User: The target is a beta/gamma crystallin 'Greek key' domain-containing protein from Chytridiomycetes, possibly just one domain of it. The binder is a nanobody, numbered sequentially along its chain.

Target sequence: MKIPAIAAVIGLLATPSLAFQLDVYTQDNYAGQHKSLTNTGSLSGQYHSYKWQGTRSGHCVQFCNSNRDLGYRCDDYSNNAIWFTKAIVYKYPNKPGC

Starting nanobody: QVQLVESGGGSVQPGESLRLSCQASGRISDLDSMAWYRQAPGKQRELVARIFRGGYTYYGDSAWGRFTISRDNTRNTVYLQMTSLNVEDTAVYYCNGEIQRVIGPGDAEDYWGRGTQVTVSS

Co-folded model of the target and the binder:
Amino acid sequence: MKIPAIAAVIGLLATPSLAFQLDVYTQDNYAGQHKSLTNTGSLSGQYHSYKWQGTRSGHCVQFCNSNRDLGYRCDDYSNNAIWFTKAIVYKYPNKPGC
Amino acid sequence: QVQLVESGGGSVQPGESLRLSCQASGRISDLDSMAWYRQAPGKQRELVARIFRGGYTYYGDSAWGRFTISRDNTRNTVYLQMTSLNVEDTAVYYCNGEIQRVIGPGDAEDYWGRGTQVTVSS
Repeated sequence: MKIPAIAAVIGLLATPSLAFQLDVYTQDNYAGQHKSLTNTGSLSGQYHSYKWQGTRSGHCVQFCNSNRDLGYRCDDYSNNAIWFTKAIVYKYPNKPGC
Repeated sequence: QVQLVESGGGSVQPGESLRLSCQASGRISDLDSMAWYRQAPGKQRELVARIFRGGYTYYGDSAWGRFTISRDNTRNTVYLQMTSLNVEDTAVYYCNGEIQRVIGPGDAEDYWGRGTQVTVSS
């Protein structure tokens, strides 16, 4: 198990931050082509499932289908069947729009 | 369905402390996060602090270093401990609870209290 390297930077005045990771998949049930993000940024494409690991990281992921806001997750969450075209990893509270 | 009721507001002098409480009815344990917002006269409502189910806490610039958000799931209560209050902290403080919806066109479901007044004056 990898130790989250990012967690040490934030801990003086708030809860410790942990490393985060977004995994997106082009098919339902975490199948098909796979991409990951471990930094802030975005992935665009045609995706149908995801895994988000971001509990206590201070980072969240925003999901979009074209310009439609599909919501966001900050704590760990996986969705085995959701159609989205963009996912944006950001530092809370700076939630981006679609 | 969740109802939120704030208490603990009042009038204090600069430099003093207050603790706000937000008592929830319903199923607070299912909320993804809880927060305190505030609105001063003539200003937009601003996020003061938020605590996530997983334990992460966020503080807005106005609260950082002076306020502490905490959550007691057994009492269905969220707190805001405010210290070193100044006149700029005068506002109505609102409790917020959020449930993230992931299906279709649904936005996050928000629950809001009616607010509690905090007044800091000499």

Where does the nanobody sit?

Advisor: It covers a patch of strands and loops. Its CDR2 faces target R56, C74, D75, Y92 and P93, with framework L47 also against target Y92, while CDR3 reaches target R68, Y72, R73 and Y77. All structures and outcomes here come from prediction, not from measured binding. Each step is compared with the parent, the best design up to that point.

User: The first step is D32->N, in CDR1. What happens?

Advisor: Predicted affinity falls. Binder D32 only grazes target R73 and D75. The neutral asparagine hydrogen-bonds to target Y72, but the pose shifts and binder V102 loses its packing against target R73. The new bond apparently fails to pay for the rearrangement, so D32 stays.

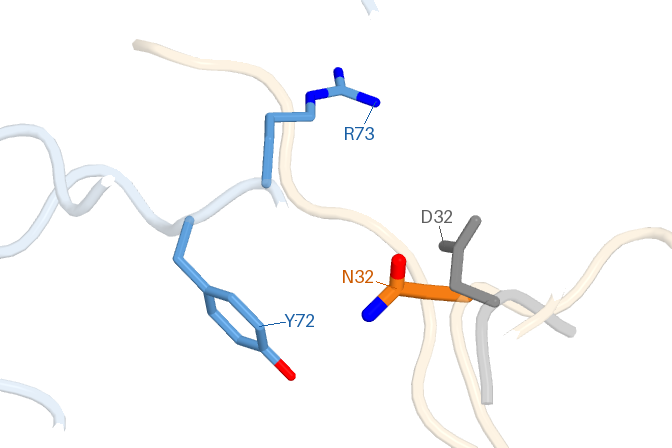
Binder D32->N near target Y72 and R73, with the old side chain gray, the new one orange and target residues blue. Dashes in these pictures mark polar contacts in a single prediction; the text follows the consensus of the predictions, so the two can differ.

User: What about R50->K, F52->L and Y56->H together, all in CDR2?

Advisor: The calculation strongly disfavors them, and the variant cannot be placed reliably. In the parent, binder R50 hydrogen-bonds to and rests against target Y92, binder F52 lies against target C74 and Y92, and binder Y56 meets target R56 and G58. With all three changed, no single mutation can be blamed.

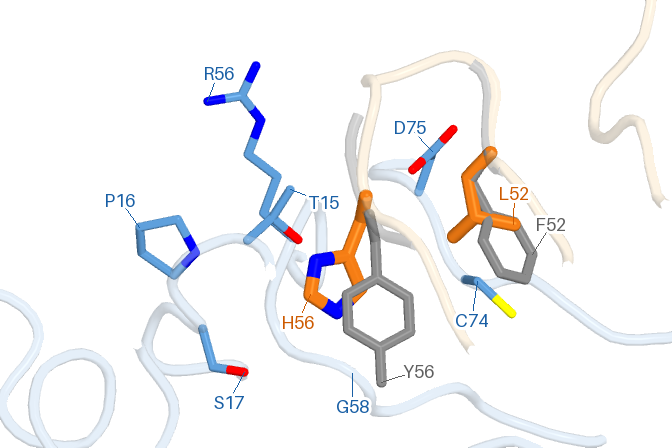
Binder F52->L and Y56->H, overlaid on the parent's pose, near target R56, G58, C74 and D75.

User: And G54->K in CDR2, with Q100->I and D107->H in CDR3?

Advisor: Predicted affinity falls sharply, with no dependable pose. The parent's G54 backbone hydrogen-bonds to target R56 and D75, its Q100 bonds to and lies against target Y72, and its D107 skims target D69. Lysine may strain the turn, and isoleucine cannot make glutamine's side-chain hydrogen bonds, but these effects are not separated.

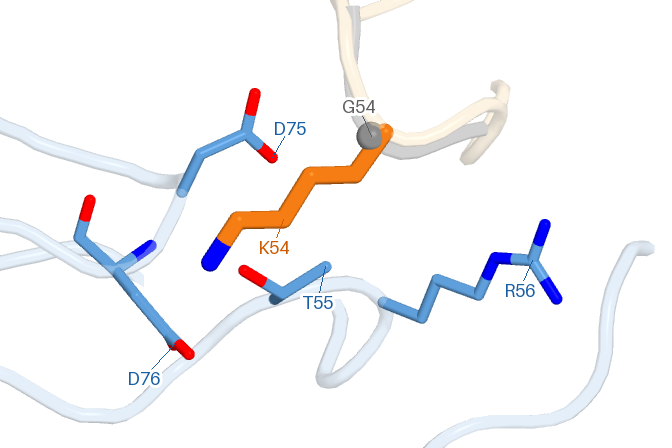
Binder G54->K, overlaid on the parent's pose, near target R56 and D75.

User: How does R50->L do alone?

Advisor: It is heavily disfavored by the calculation, which finds no convincing placement. Leucine offers a nonpolar surface but cannot replace the hydrogen bond from binder R50 to target Y92. That suggests this position needs a suitable polar group as well as packing.

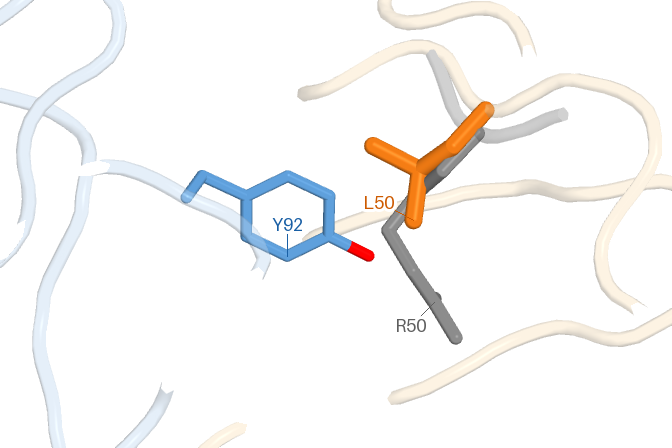
Binder R50->L beside target Y92.

User: What does F52->S do?

Advisor: Predicted affinity drops steeply, and the pose becomes uncertain. The binder's phenylalanine spans target C74 and Y92, linking two separate stretches of the target chain. Small, polar serine probably leaves that hydrophobic surface uncovered.

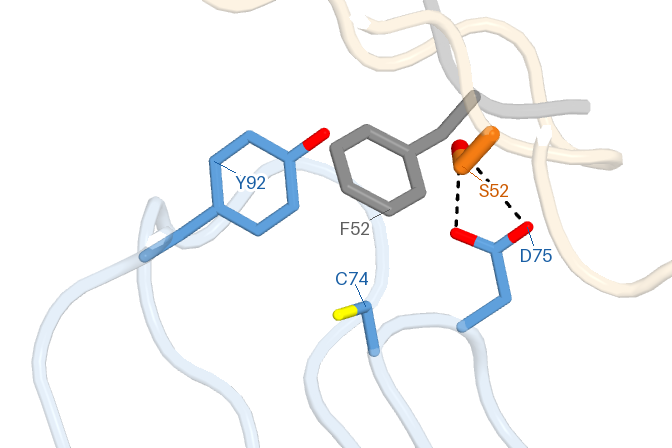
Binder F52->S near target C74, D75 and Y92.

User: Next is D107->N, in CDR3.

Advisor: Predicted affinity is essentially unchanged. Aspartate and asparagine both just brush target D69. Removing a negative charge near another might be expected to help, but the contact seems too marginal to matter. The parent keeps D107.

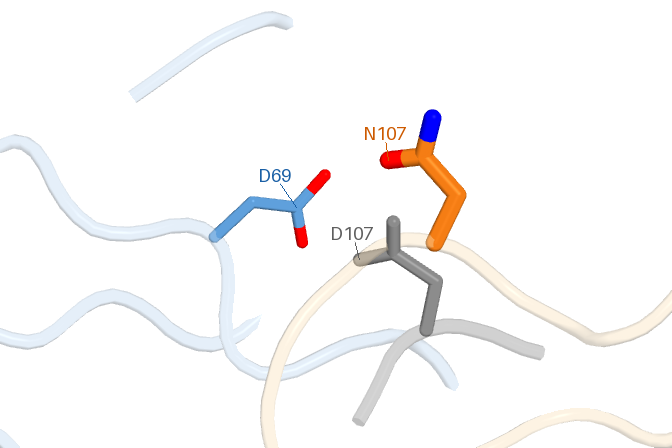
Binder D107->N beside target D69.

User: What comes of G55->W, in CDR2?

Advisor: The calculation disfavors it. Tryptophan, like the glycine it replaces, makes only glancing contact with target R56. Elsewhere, binder I103 gains packing against target L70 and A81, so the contacts do not explain the decline. The turn may simply prefer glycine's backbone freedom, and G55 is retained.

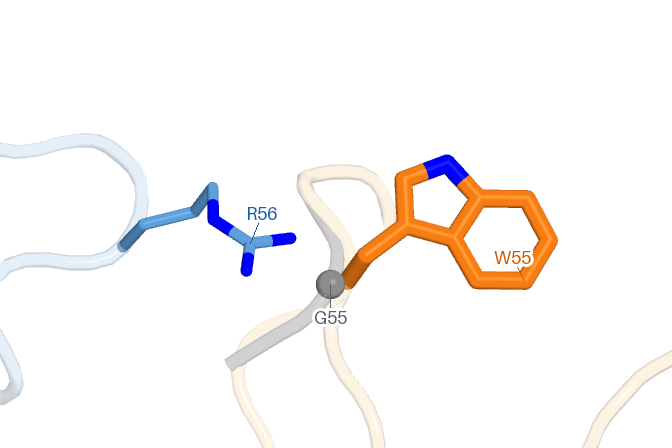
Binder G55->W beside target R56.

User: And its neighbor, Y56->I?

Advisor: Predicted affinity falls a long way, leaving no trustworthy pose. The binder's tyrosine lies against target R56 and G58. Isoleucine branches right next to the backbone, so it may fit this turn badly, and the result need not mean that the aromatic ring is required.

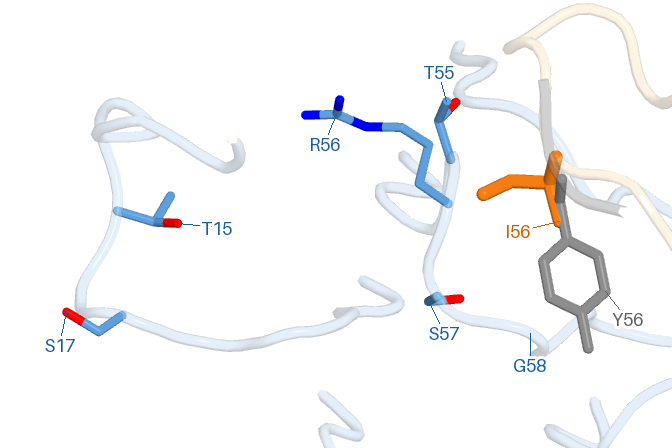
Binder Y56->I near target R56 and G58.

User: How about R53->Y and Y58->P in CDR2, plus G104->T in CDR3?

Advisor: The combination is strongly disfavored, and the calculation settles on no clear pose. In the parent, binder R53 hardly reaches target D75, binder Y58 lies against target Y92 and P93, and the binder's G104 backbone hydrogen-bonds to target R68. Proline removes an aromatic surface and restricts the backbone, making it a plausible culprit, though it is not isolated.

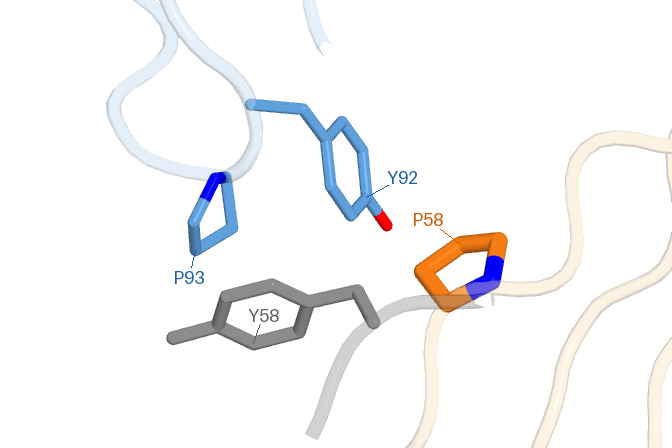
Binder Y58->P near target Y92 and P93.

User: Now R50->T and Y56->G in CDR2, with R101->K in CDR3?

Advisor: Predicted affinity rises, and this becomes the parent. Binder T50 keeps both the hydrogen bond and the packing with target Y92, so a positive charge is not required there. Binder G56 gives up the tyrosine's packing and only skims target R56.

Where binder R101 merely grazed target L70, K101 hydrogen-bonds to the backbone of target D69 and lies against target L70 and G71. Binder L47 also gains target P93, and binder I103 forms a backbone-to-backbone hydrogen bond with target L70. This step cannot divide the credit among the mutations.

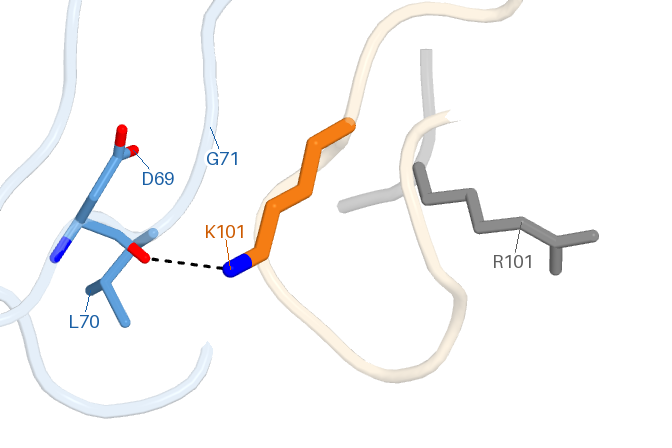
Binder R101->K near target D69, L70 and G71.

User: From that parent, what does T50->M do?

Advisor: Predicted affinity plunges, and no reliable pose remains. Methionine lacks the hydroxyl with which binder T50 can bond to target Y92. Arginine and threonine both make a hydrogen bond here, whereas leucine and methionine are both disfavored, so that bond seems to matter more than size.

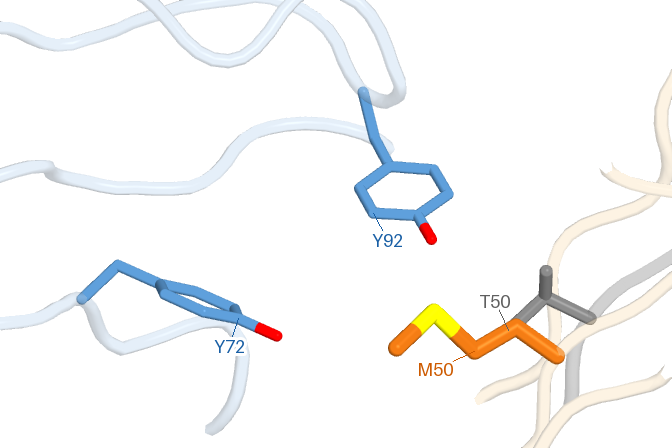
Binder T50->M near target Y72 and Y92.

User: What about R53->G?

Advisor: The calculation is about indifferent. Binder R53 has only a faint contact with target D75, while glycine hydrogen-bonds to it through the backbone. The arginine side chain therefore seems to add little, despite the nearby negative charge. With no clear gain, R53 stays.

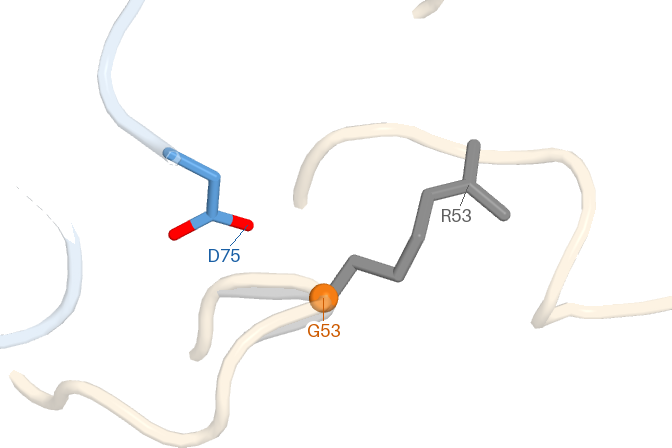
Binder R53->G beside target D75.

User: And V102->P, in CDR3?

Advisor: It is favored by the calculation and is carried forward. Valine rests against target R73, whereas proline only brushes target L70 and R73. The gains are next door: binder I103 adds packing against target G71 and Y72, and the backbone bond with target L70 passes from binder I103 to G104. Proline probably helps by shaping the loop so that isoleucine sits more snugly.

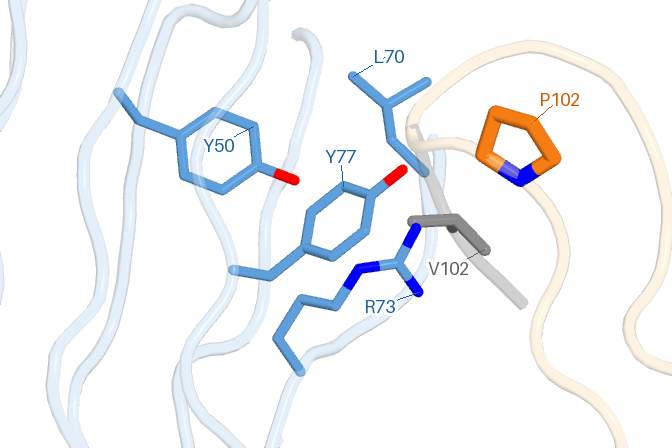
Binder V102->P near target Y50, L70, R73 and Y77.

User: What happens with Y58->F?

Advisor: Predicted affinity falls, so the tyrosine is kept. Phenylalanine still lies against target Y92 and P93, but binder I103 loses its contact with target Y72. The local contacts do not show why removing the hydroxyl should matter.

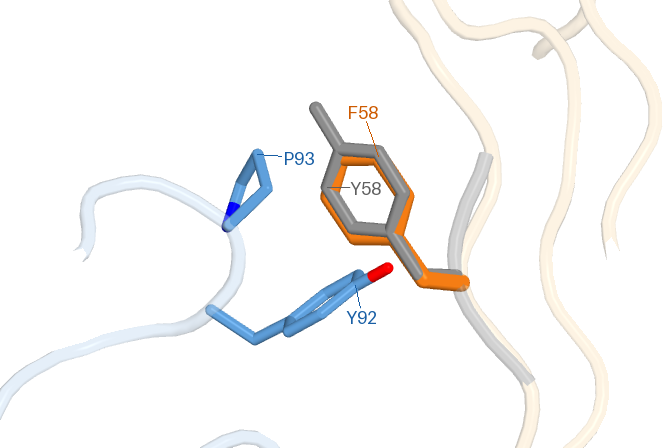
Binder Y58->F near target Y92 and P93.

User: What if G56->Y restores the starting residue?

Advisor: The reversal is disfavored by the calculation. Tyrosine regains its packing against target R56 and G58, and binder Q100 adds a hydrogen bond to the backbone of target C74. However, binder G54 loses its backbone bond to target R56, and binder I103 loses target G71 and Y72. Glycine is thus preferred over tyrosine in this parent, perhaps because it lets both loops settle better.

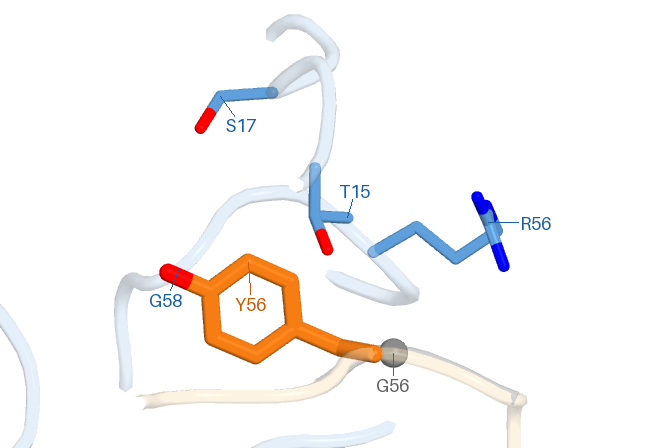
Binder G56->Y near target R56 and G58.

User: How do G55->L, G56->D and I103->T fare together?

Advisor: Predicted affinity falls drastically, and the binder's placement is unresolved. In the parent, the G55 backbone hydrogen-bonds to target R56, which binder G56 lightly touches, while binder I103 nestles among target Y50, F63, L70, G71, Y72 and A81. Threonine is smaller and more polar, a likely mismatch for that hydrophobic pocket, but losing the glycines could be just as costly.

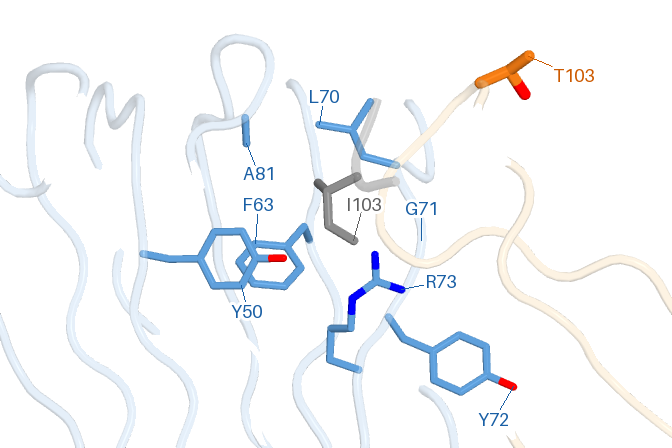
Binder I103->T, overlaid on the parent's pose, near target Y50, F63, L70, Y72 and A81.

User: What does F52->Y do?

Advisor: The calculation disfavors it strongly and yields no credible pose. Tyrosine keeps the ring that binder F52 sets against target C74 and Y92, adding only a hydroxyl. The space may be too tight for that group, or may offer it no polar partner.

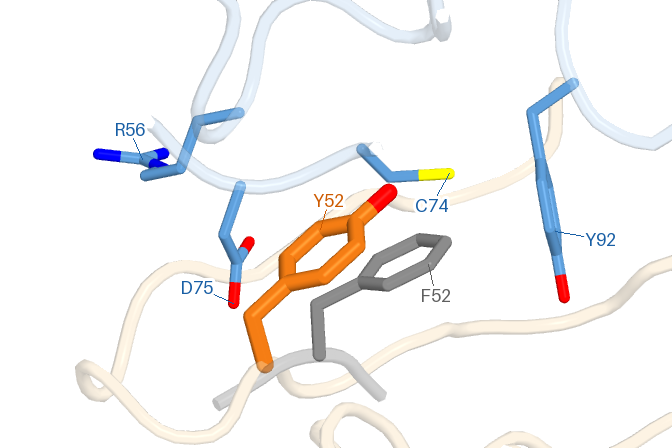
Binder F52->Y near target R56, C74, D75 and Y92.

User: And P105->L, in CDR3?

Advisor: Predicted affinity rises, making this the new parent. Binder P105 lies against target I82, yet leucine has no persistent contact with the target, so the contacts do not account for the gain. Releasing proline's backbone constraint may help the neighboring residues sit better, but that is conjecture.

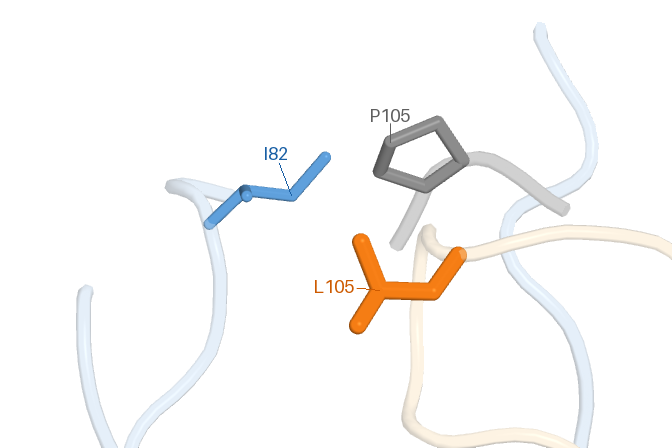
Binder P105->L near target I82.

User: What about F52->P?

Advisor: There is a large fall in predicted affinity, with no well-defined pose. Proline is unlikely to span target C74 and Y92 as binder F52 does, and it may distort the backbone. Together with serine and tyrosine, it points to a close fit for phenylalanine.

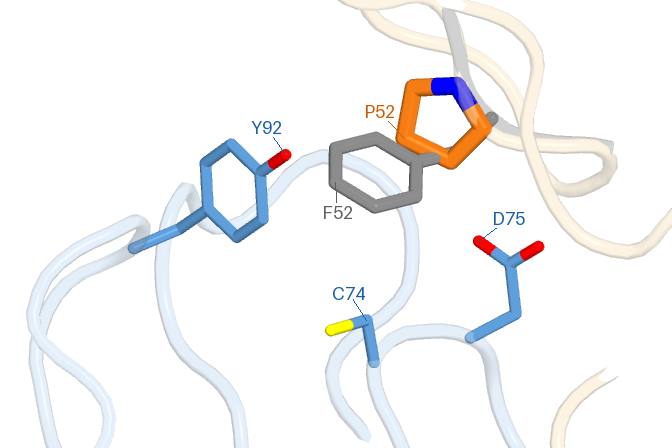
Binder F52->P, overlaid on the parent's pose, near target C74, D75 and Y92.

User: Which design is best overall?

Advisor: The one carrying R50->T, Y56->G, R101->K, V102->P and P105->L. Its predicted affinity is far above that of the start, and its interface is modelled with confidence.

Final nanobody: QVQLVESGGGSVQPGESLRLSCQASGRISDLDSMAWYRQAPGKQRELVATIFRGGGTYYGDSAWGRFTISRDNTRNTVYLQMTSLNVEDTAVYYCNGEIQKPIGLGDAEDYWGRGTQVTVSS

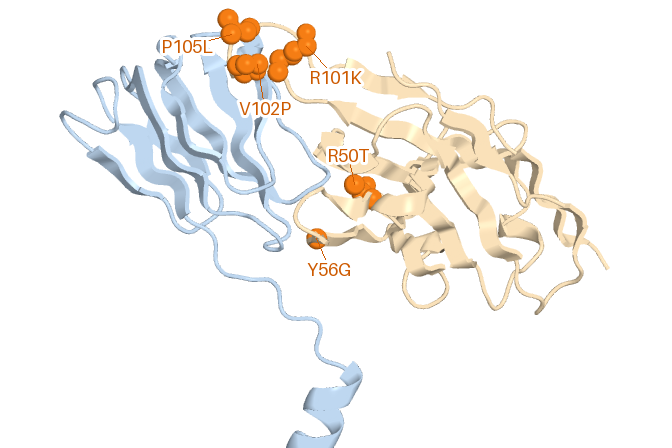
The whole final complex, with the target pale blue, the binder pale orange and side chains that differ from the start as orange spheres.

User: So what does this target want from a binder?

Advisor: The predictions favor close coverage of target Y92 and its neighbors by binder L47, T50, F52 and Y58. Position 50 appears to need a side chain that hydrogen-bonds to that tyrosine, position 52 phenylalanine, and position 58 tyrosine. Binder residues 53 to 55 reach target D75 and R56 through their backbone, and glycine is favored at binder positions 55 and 56.

In CDR3, the final model has polar E98 and Q100 bonding to target Y72, and the K101 backbone bonding to target R73. Hydrophobic binder I103 fills the pocket around target Y50, F63, L70, Y72 and A81, while the binder's G104 pairs with the backbone of target L70. None of these is mutated alone, so their individual importance is inferred. Proline at binder position 102 and leucine at 105 are each favored, probably through loop shape.

The predictions argue against leucine or methionine at binder position 50, serine, tyrosine or proline at 52, and bulky side chains at 55 and 56. They also disfavor gaining a local contact at the expense of the fit elsewhere.